Shaping an antibody interface against PurS

A lysine stood on a helix at one side of the binding site, offering a positive charge just beyond a loop with two consecutive leucines. A second loop presented proline, valine and methionine. This surface belonged to the target, phosphoribosylformylglycinamidine synthase subunit PurS from Chitinophagaceae, and the binder was an antibody Fv. All complexes were modeled, and the binding outcomes were predicted from them, not measured.

Target sequence: MTYTVQVKVMPLKELLDPQGKAVMGGLQNLGLGNIQDVRVGKNITLQVEANTPDQAKAIAEEASKKLLANPVMEYFEVVIS

Starting Fv: VH: QVQLVQSGAEVKKPGSSVKVSCKASGGSLSDYFISWVRQAPGQGLEWMGWISPEDGKANYAQKFQGRVIITADESSNTAYMELNSLKSEDTAVYYCAKIDLGNNSIFGHDATLGFDIWGQGTMVTVSS VL: DIVLTQTPLSLPVSLGDQASISCRSSQSLDSGPGNTYLHWYLQKPGQSPKLLIYKVSNRDSGVPDRFSGSGSGTDFTLKISRVEAEDLGVYFCSQVKRLLRTTFGAGTKLELK

Co-folded model of the target and the binder:
Amino acid sequence: MTYTVQVKVMPLKELLDPQGKAVMGGLQNLGLGNIQDVRVGKNITLQVEANTPDQAKAIAEEASKKLLANPVMEYFEVVIS
Amino acid sequence: QVQLVQSGAEVKKPGSSVKVSCKASGGSLSDYFISWVRQAPGQGLEWMGWISPEDGKANYAQKFQGRVIITADESSNTAYMELNSLKSEDTAVYYCAKIDLGNNSIFGHDATLGFDIWGQGTMVTVSS
Amino acid sequence: DIVLTQTPLSLPVSLGDQASISCRSSQSLDSGPGNTYLHWYLQKPGQSPKLLIYKVSNRDSGVPDRFSGSGSGTDFTLKISRVEAEDLGVYFCSQVKRLLRTTFGAGTKLELK
Repeated sequence: MTYTVQVKVMPLKELLDPQGKAVMGGLQNLGLGNIQDVRVGKNITLQVEANTPDQAKAIAEEASKKLLANPVMEYFEVVIS
Repeated sequence: QVQLVQSGAEVKKPGSSVKVSCKASGGSLSDYFISWVRQAPGQGLEWMGWISPEDGKANYAQKFQGRVIITADESSNTAYMELNSLKSEDTAVYYCAKIDLGNNSIFGHDATLGFDIWGQGTMVTVSS
Repeated sequence: DIVLTQTPLSLPVSLGDQASISCRSSQSLDSGPGNTYLHWYLQKPGQSPKLLIYKVSNRDSGVPDRFSGSGSGTDFTLKISRVEAEDLGVYFCSQVKRLLRTTFGAGTKLELK
């Protein structure tokens, strides 16, 4: 059975996000000065062949640890849709 | 281009404290993480910790946890490293260095995480 | 903590020689493709260290192509194809892990015979 799995990848909360800072600056220049902080991540959608939702999630977690997230700078969350 | 200029050499007695400054020019300190690295005479490099100047959060090497305090002052564009309870083994050149976290670009660029800009170093001598 | 072991600690050369410096990590530095934060620095006499190679094999801006880095896992190498006088000094490897925690190798002194 094919499951759709979402992997959210974000910069570690302790780290500065230079892309987020640049986006925030751009939004402030466009008159959106109430935006206090911006952090930029990736949402990665997977189609996973598995027998159960829990198995699909485990496969996506393994993919995230091995490739989709950089554990030096990022964290991930896996969500079955 | 960002430059890091450090305070002058210091001579200290054992048990005292030292506070070394690292002033950024050619850019805002809040755009960077600043790391502190020391080098005892004739020895290698030893990472001490880093600070995020924007939010004031620091992370320390375990060896220095409890003795080092790293701070930043955005208004003066200066980072500081304070080392307490000095011993003769703390005699070293102390460097500040900028960590490359990538460009401030809306499209993003990969960080190297290298120390791409270094201060000139501050000699701290601890002797009785 | 991750320990980086550099060999040799001293490397006497003649100008024009090929030089090779090893850095071995106590733990794998693999964190996925393109995510191995093993760097090389050169510290010339009386100067601050300068970034030379980042992420195993990428030369920093202005670094001549006679410098090359390679390796994976726990074993890494810096090579200089033809040593020039300006290359003399101490070479350090470093690694960066989660939360930017950093360690350095003890250094390799590249010096004239």

Residues were numbered sequentially along each chain, not by an antibody scheme. Binder residues carry the label VH or VL, and all others belong to the target. At the start, VH Asp31 and VH Glu54 formed salt bridges with the helical lysine, Lys21. VH Phe33 lay against Leu15 and Leu16, while the VL loops met Asn70, Pro71 and Val72. Each variant was made from the current lead and compared with it.

The first variant, VH F33L+L101Y, was a better predicted binder than the starting design. In CDR-H1, VH Leu33 only grazed Leu16, giving up most of the phenylalanine's packing. In CDR-H3, VH Leu101 had touched Leu16 alone, whereas tyrosine spanned Leu15, Leu16 and Pro18 and hydrogen-bonded to the Leu16 backbone. A ring with a polar tip plausibly suited this loop, although the two substitutions could not be credited separately. Both were carried forward.

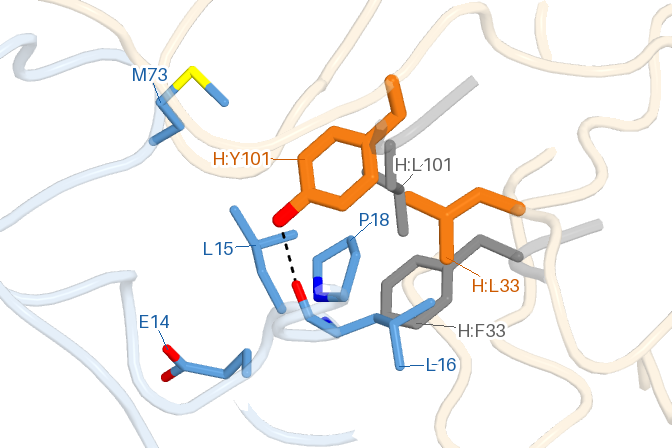
VH L101Y+F33L near target Leu15, Leu16 and Pro18, with old side chains in gray, new ones in orange and target residues in blue. Throughout, dashed lines are the polar contacts of just the one model drawn; the text counts only contacts that most of the models share.

With VL S31G+R98A, computed binding went down. VL Ser31 had rested against Pro71, and glycine made no lasting contact. VL Arg98 had lain along Leu12 and hydrogen-bonded to the Pro71 backbone, but alanine scarcely reached Pro71 and Val72. Either truncation could have caused the decline, and neither was kept.

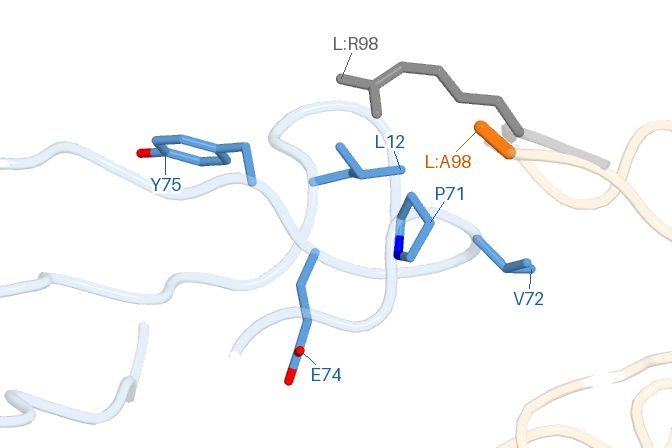
VL R98A with target Leu12, Pro71, Val72 and Glu74.

The single substitution VH D31N left predicted affinity essentially unchanged. The aspartate's salt bridge to Lys21 became a hydrogen bond from asparagine, which suggested that a neutral polar partner of similar size could serve the lysine about as well. The current lead retained aspartate.

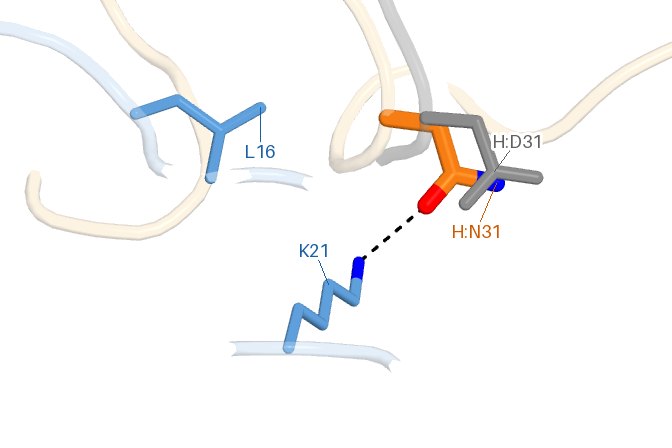
VH D31N beside target Leu16 and Lys21.

VH N103D + VL Y37L was predicted to bind more weakly. VH Asn103 had hydrogen-bonded to Asp17 and the Gln19 backbone. Aspartate, lacking the amide's donor group, instead placed a negative charge near Asp17. VL Leu37 preserved the tyrosine's contact with Val72 but lost its hydrogen bond to Asn70. Charge repulsion and missing bonds were both plausible costs, and the pair was discarded.

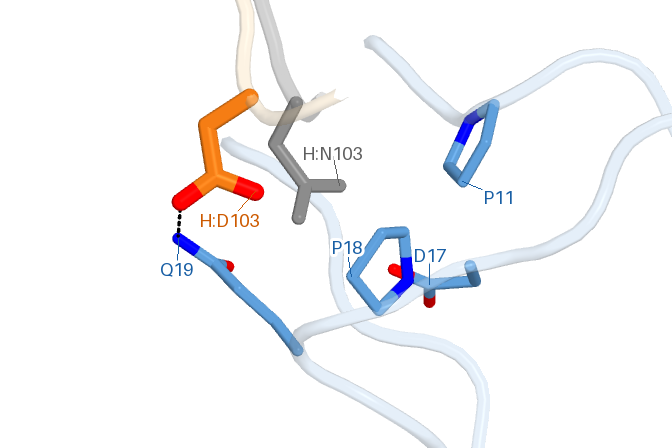
VH N103D near target Asp17, Pro18 and Gln19.

Predicted affinity rose with VH S30L+E54Y. VH residue 30 bonded to Lys21 through its backbone both before and after the change. In CDR-H2, VH Glu54 had lain against Lys21, while tyrosine covered both Lys21 and Leu16. Lysine has a long hydrocarbon stem, so an aromatic ring may have used it and the leucine as one nonpolar surface. VH Lys57 also gained a hydrogen bond to the Lys13 backbone, though VH Tyr101 left Leu15. This variant became the current lead.

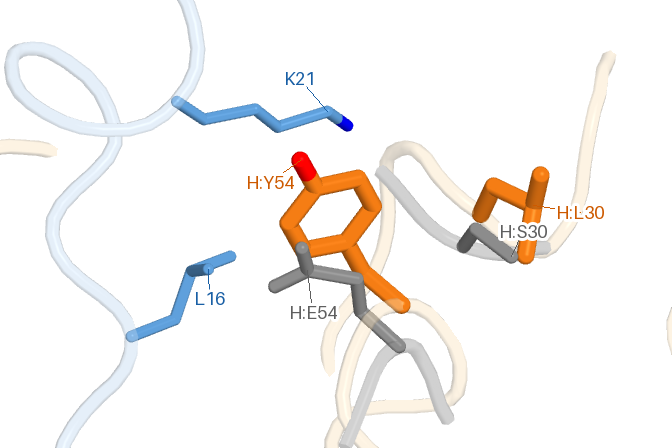
VH E54Y+S30L with target Leu16 and Lys21.

VH D31R+D55N gave a poorer predicted binder. Arginine abolished the salt bridge from VH position 31 to Lys21 and only brushed Leu16, perhaps because a positive side chain was unwelcome near the lysine. VH residue 55 exchanged a faint contact with Leu16 for faint ones with Lys13 and Glu14. The hydrogen bonds from VH Leu30 and VH Lys57 also disappeared, and the current lead stood.

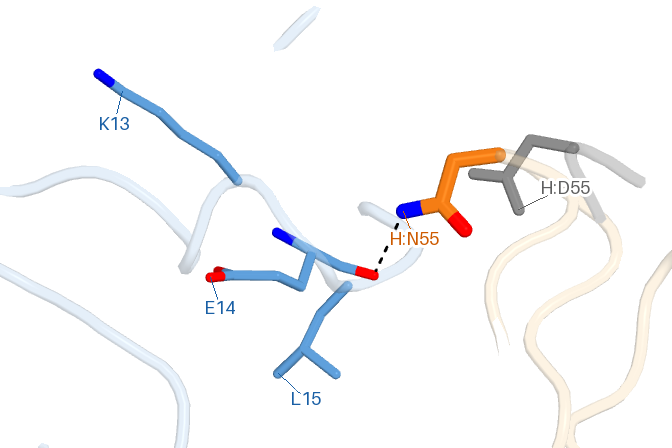
VH D55N near target Lys13, Glu14 and Leu15, with the earlier binder superposed on the new pose.

The variant VH N103Y + VL R98V was predicted to bind worse. VH Tyr103 abandoned the asparagine's contacts with Asp17, Pro18 and Gln19, settling against Pro11, Met73 and Glu74 and hydrogen-bonding to the last. VL Val98 could not reproduce the arginine's bonds to the backbone of Pro71 and Glu74. The new contacts, including bonds from VH Ser105 to Gln19, apparently did not repay these losses, and the variant was set aside.

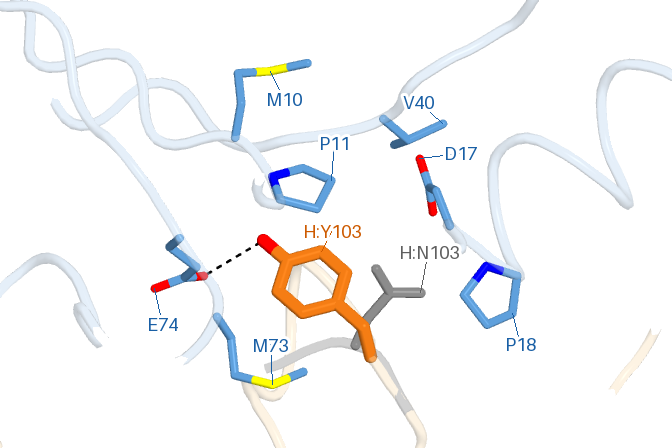
VH N103Y among target Pro11, Asp17, Pro18, Met73 and Glu74.

Computed binding went up with VL K97Q. Lysine and glutamine alike made only glancing contact with Val72, so the local contacts did not explain the gain. Elsewhere, VH Tyr101 picked up a contact with Met73. Removing a charge may have acted indirectly on the neighboring loops, but that remained conjecture. The substitution joined the current lead.

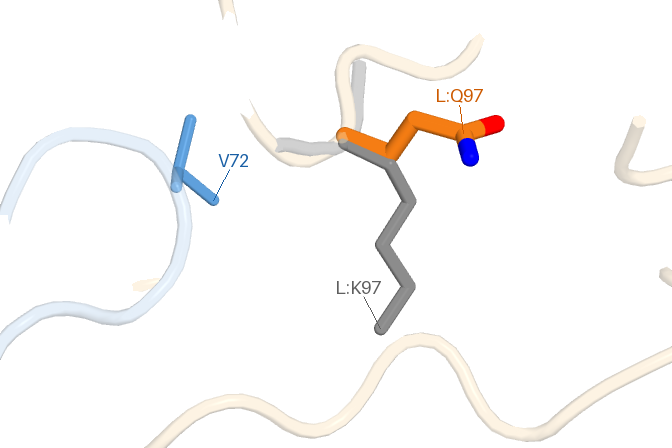
VL K97Q beside target Val72.

With VH N104V+S105Y, predicted affinity fell sharply. VH Asn104 had leaned on Met73, whereas valine found no stable partner. VH residue 105 stayed marginal, skimming Lys42 and Glu74 as serine and Gln19 and Lys42 as tyrosine. Nearby, VH Asn103 lost its hold on Asp17, Pro18 and Gln19, which suggested a disturbance of CDR-H3 beyond the substituted positions. Neither change was retained.

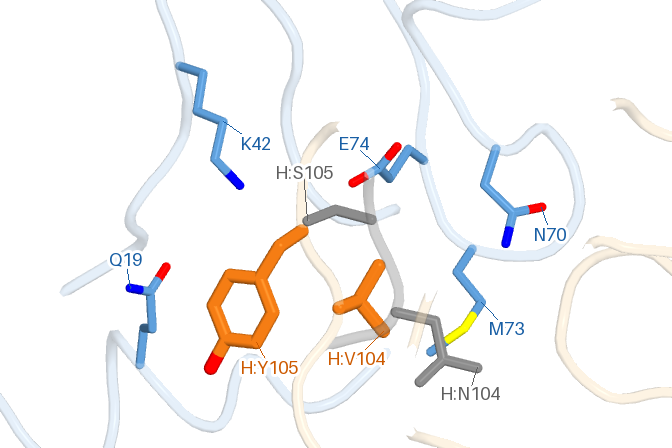
VH N104V+S105Y with target Gln19, Lys42, Met73 and Glu74.

VH Y54E+S105W was a far poorer predicted binder. VH Glu54 formed a salt bridge with Lys21 in place of the tyrosine's packing against Leu16 and Lys21. VH Trp105 reached Pro11 and Gln19, making more contact than serine had. However, VH Lys57 released Lys13 and Glu14, and VH Asn103 lost its bond to Asp17. This variant alone could not apportion the cost, and it was dropped.

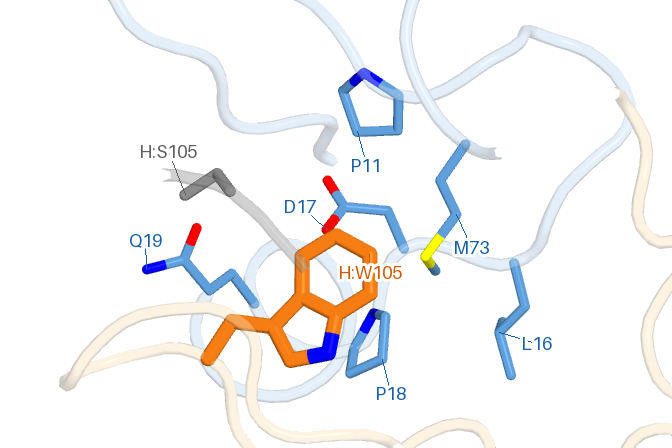
VH S105W near target Pro11, Asp17 and Gln19, with the earlier binder overlaid on the new pose.

For VH L30M + VL P33R, computed binding went down. VH Met30 maintained the backbone bond to Lys21. VL Arg33 kept the proline's contact with Leu67, touched Asn70, and added a backbone bond to Lys66 and a salt bridge to Glu74. Yet VL Asn35 lost both its packing and its hydrogen bond with Asn70. Proline may have held CDR-L1 in a shape worth more than the added contacts. The current lead was unchanged.

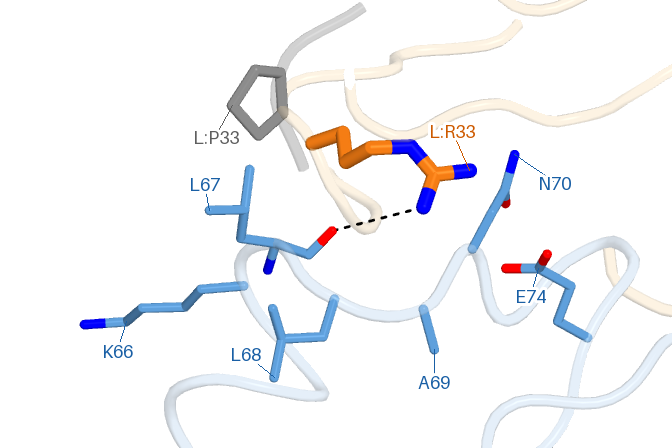
VL P33R with target Lys66, Leu67, Asn70 and Glu74.

VL S31I+P33V was predicted to bind more weakly. VL Ile31 met Pro71 as serine had, while VL Val33 lay against Asn70 instead of Leu67. The bond from VL Asn35 to Asn70 again vanished, consistent with a structural role for the proline, and VH Asn103 lost its bonds to Asp17 and Gln19. These substitutions were not adopted.

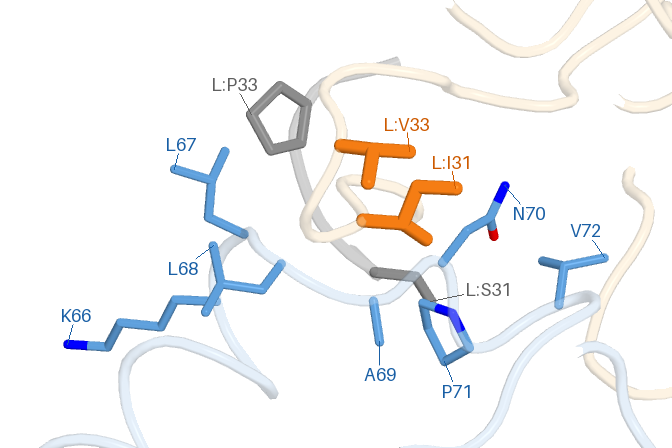
VL S31I+P33V beside target Leu67, Asn70 and Pro71.

VH Y54E on its own made predicted affinity fall steeply. Glutamate both touched Lys21 and formed a salt bridge with it, but did not cover Leu16. VH Lys57 again parted from Lys13 and Glu14, and the bond from VH Asn103 to Asp17 broke. This reversion isolated the value of the tyrosine, which was kept. An exposed salt bridge competes with water and probably offered less than the ring's packing.

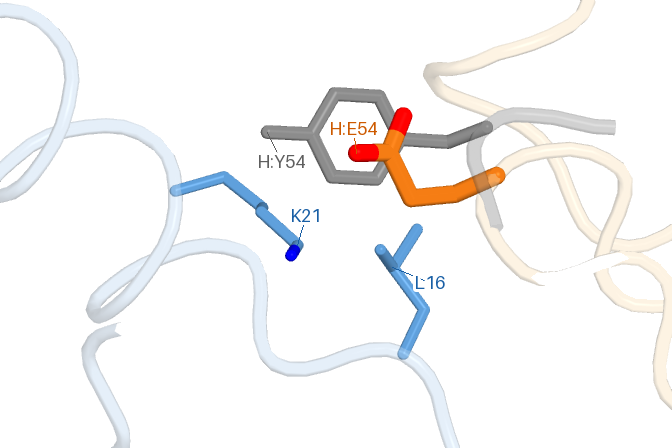
VH Y54E with target Leu16 and Lys21.

The pair VH N104L + VL L100S was predicted to bind much worse. VH residue 104 moved from Met73 to Pro18 and Lys21, and VL Ser100 retained little of the leucine's contact with Leu15. The whole binder shifted, gaining contacts around Glu14 and Leu15 while VH Leu30 and VH Tyr54 lost Lys21. One or both original side chains probably helped to position the Fv, and both stayed in the current lead.

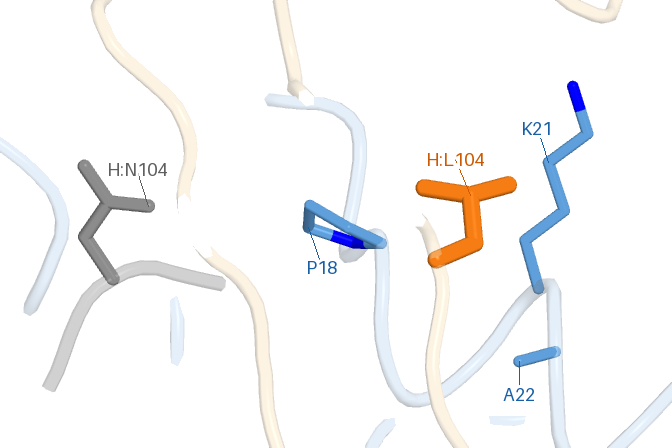
VH N104L near target Pro18, Lys21 and Ala22, with the earlier binder superposed on the new pose.

Computed binding went down markedly with VH D31Y+K57Q. VH Tyr31 traded the salt bridge for packing against Leu16 and Lys21, and VH Leu30 lost its backbone bond to that lysine. VH Gln57 still touched Glu14 but no longer bonded to the Lys13 backbone. With VH Tyr54 already covering Leu16 and Lys21, a second ring may have added too little to offset the lost polar contacts. The variant was rejected.

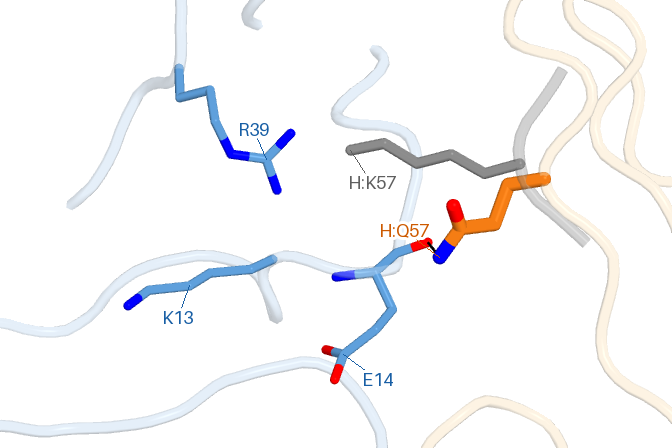
VH K57Q with target Lys13, Glu14 and Arg39.

VH L33D+S105G produced a much poorer predicted binder. VH Asp33 pressed against Leu16, which leucine had only grazed, and VH Gly105 lost the serine's slight contacts. The binder changed position, and VH Lys57 and VH Asn103 lost their bonds to Lys13 and Asp17, respectively. A charge against a nonpolar side chain, a more flexible CDR-H3, or both could have been responsible. The current lead remained in place.

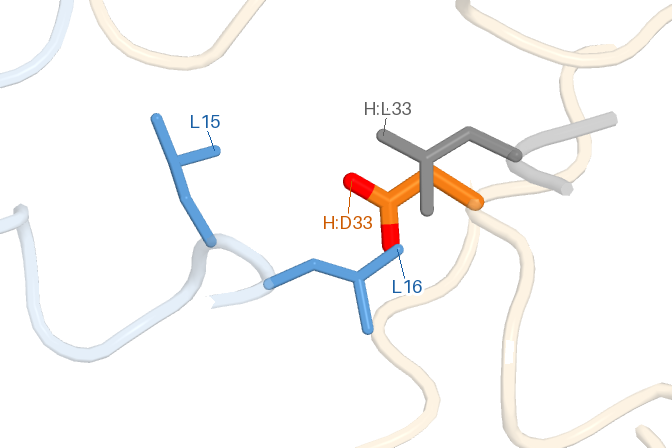
VH L33D beside target Leu15 and Leu16.

VL R98Y was predicted to bind far more weakly. Tyrosine preserved the contact with Leu12 but not the hydrogen bonds to the backbone of Pro71 and Glu74. In the other chain, VH Asn103 lost its hydrogen bonds and VH Asn104 left Met73. Arginine can donate to several carbonyls at once, which plausibly explained why no variant with alanine, valine or tyrosine here matched it. The arginine was retained.

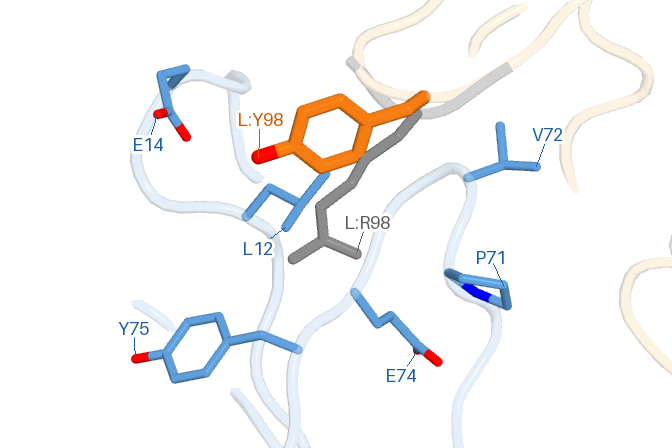
VL R98Y among target Leu12, Pro71, Val72 and Glu74.

The best design overall combined VH S30L+F33L+E54Y+L101Y with VL K97Q. It was predicted to bind far better than the starting Fv, although confidence in its modeled interface was only moderate.

Final Fv: VH: QVQLVQSGAEVKKPGSSVKVSCKASGGSLLDYLISWVRQAPGQGLEWMGWISPYDGKANYAQKFQGRVIITADESSNTAYMELNSLKSEDTAVYYCAKIDYGNNSIFGHDATLGFDIWGQGTMVTVSS VL: DIVLTQTPLSLPVSLGDQASISCRSSQSLDSGPGNTYLHWYLQKPGQSPKLLIYKVSNRDSGVPDRFSGSGSGTDFTLKISRVEAEDLGVYFCSQVQRLLRTTFGAGTKLELK

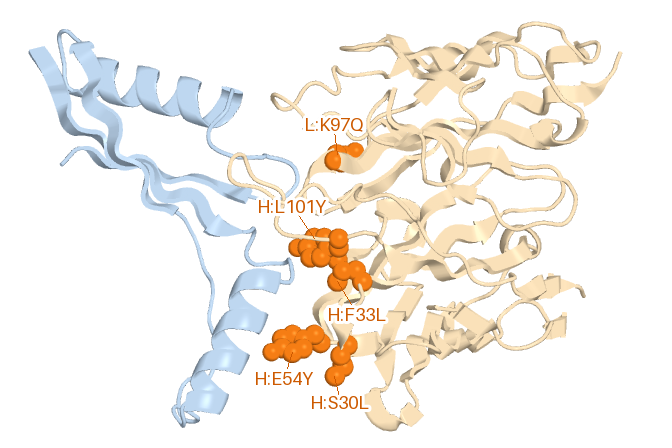
The final complex, with the target in pale blue, the binder in pale orange and side chains that differ from the start as orange spheres.

Taken together, the predictions favored aromatic cover over Leu16 and its neighbors. Tyrosine at VH 54, spanning Leu16 and Lys21, had direct support, while tyrosine at VH 101, reaching Leu16, Pro18 and Met73, was tested only together with leucine at VH 33. Arginine at VL 98, bonding to the backbone of Pro71 and Glu74, also had direct support. Glutamine was preferred to lysine at VL 97 for reasons that remained unclear.

Around these positions, the favored designs offered Lys21 a small polar partner at VH 31, either aspartate or asparagine. On the less certain evidence of paired substitutions, they kept a hydrogen-bonding amide at VH 103 for Asp17 and Gln19, asparagine at VH 104 against Met73, lysine at VH 57 for the Lys13 backbone, and leucine at VL 100 against Leu15. They also kept VL Pro33 on Leu67, with VL Asn35 and VL Tyr37 bonded to Asn70.

The predictions disfavored glutamate at VH 54 and variants with an acid facing Asp17 or Leu16, arginine or tyrosine at VH 31, or substitutions at VH 104 and 105. New contacts seldom raised predicted affinity when they came at the expense of established hydrogen bonds.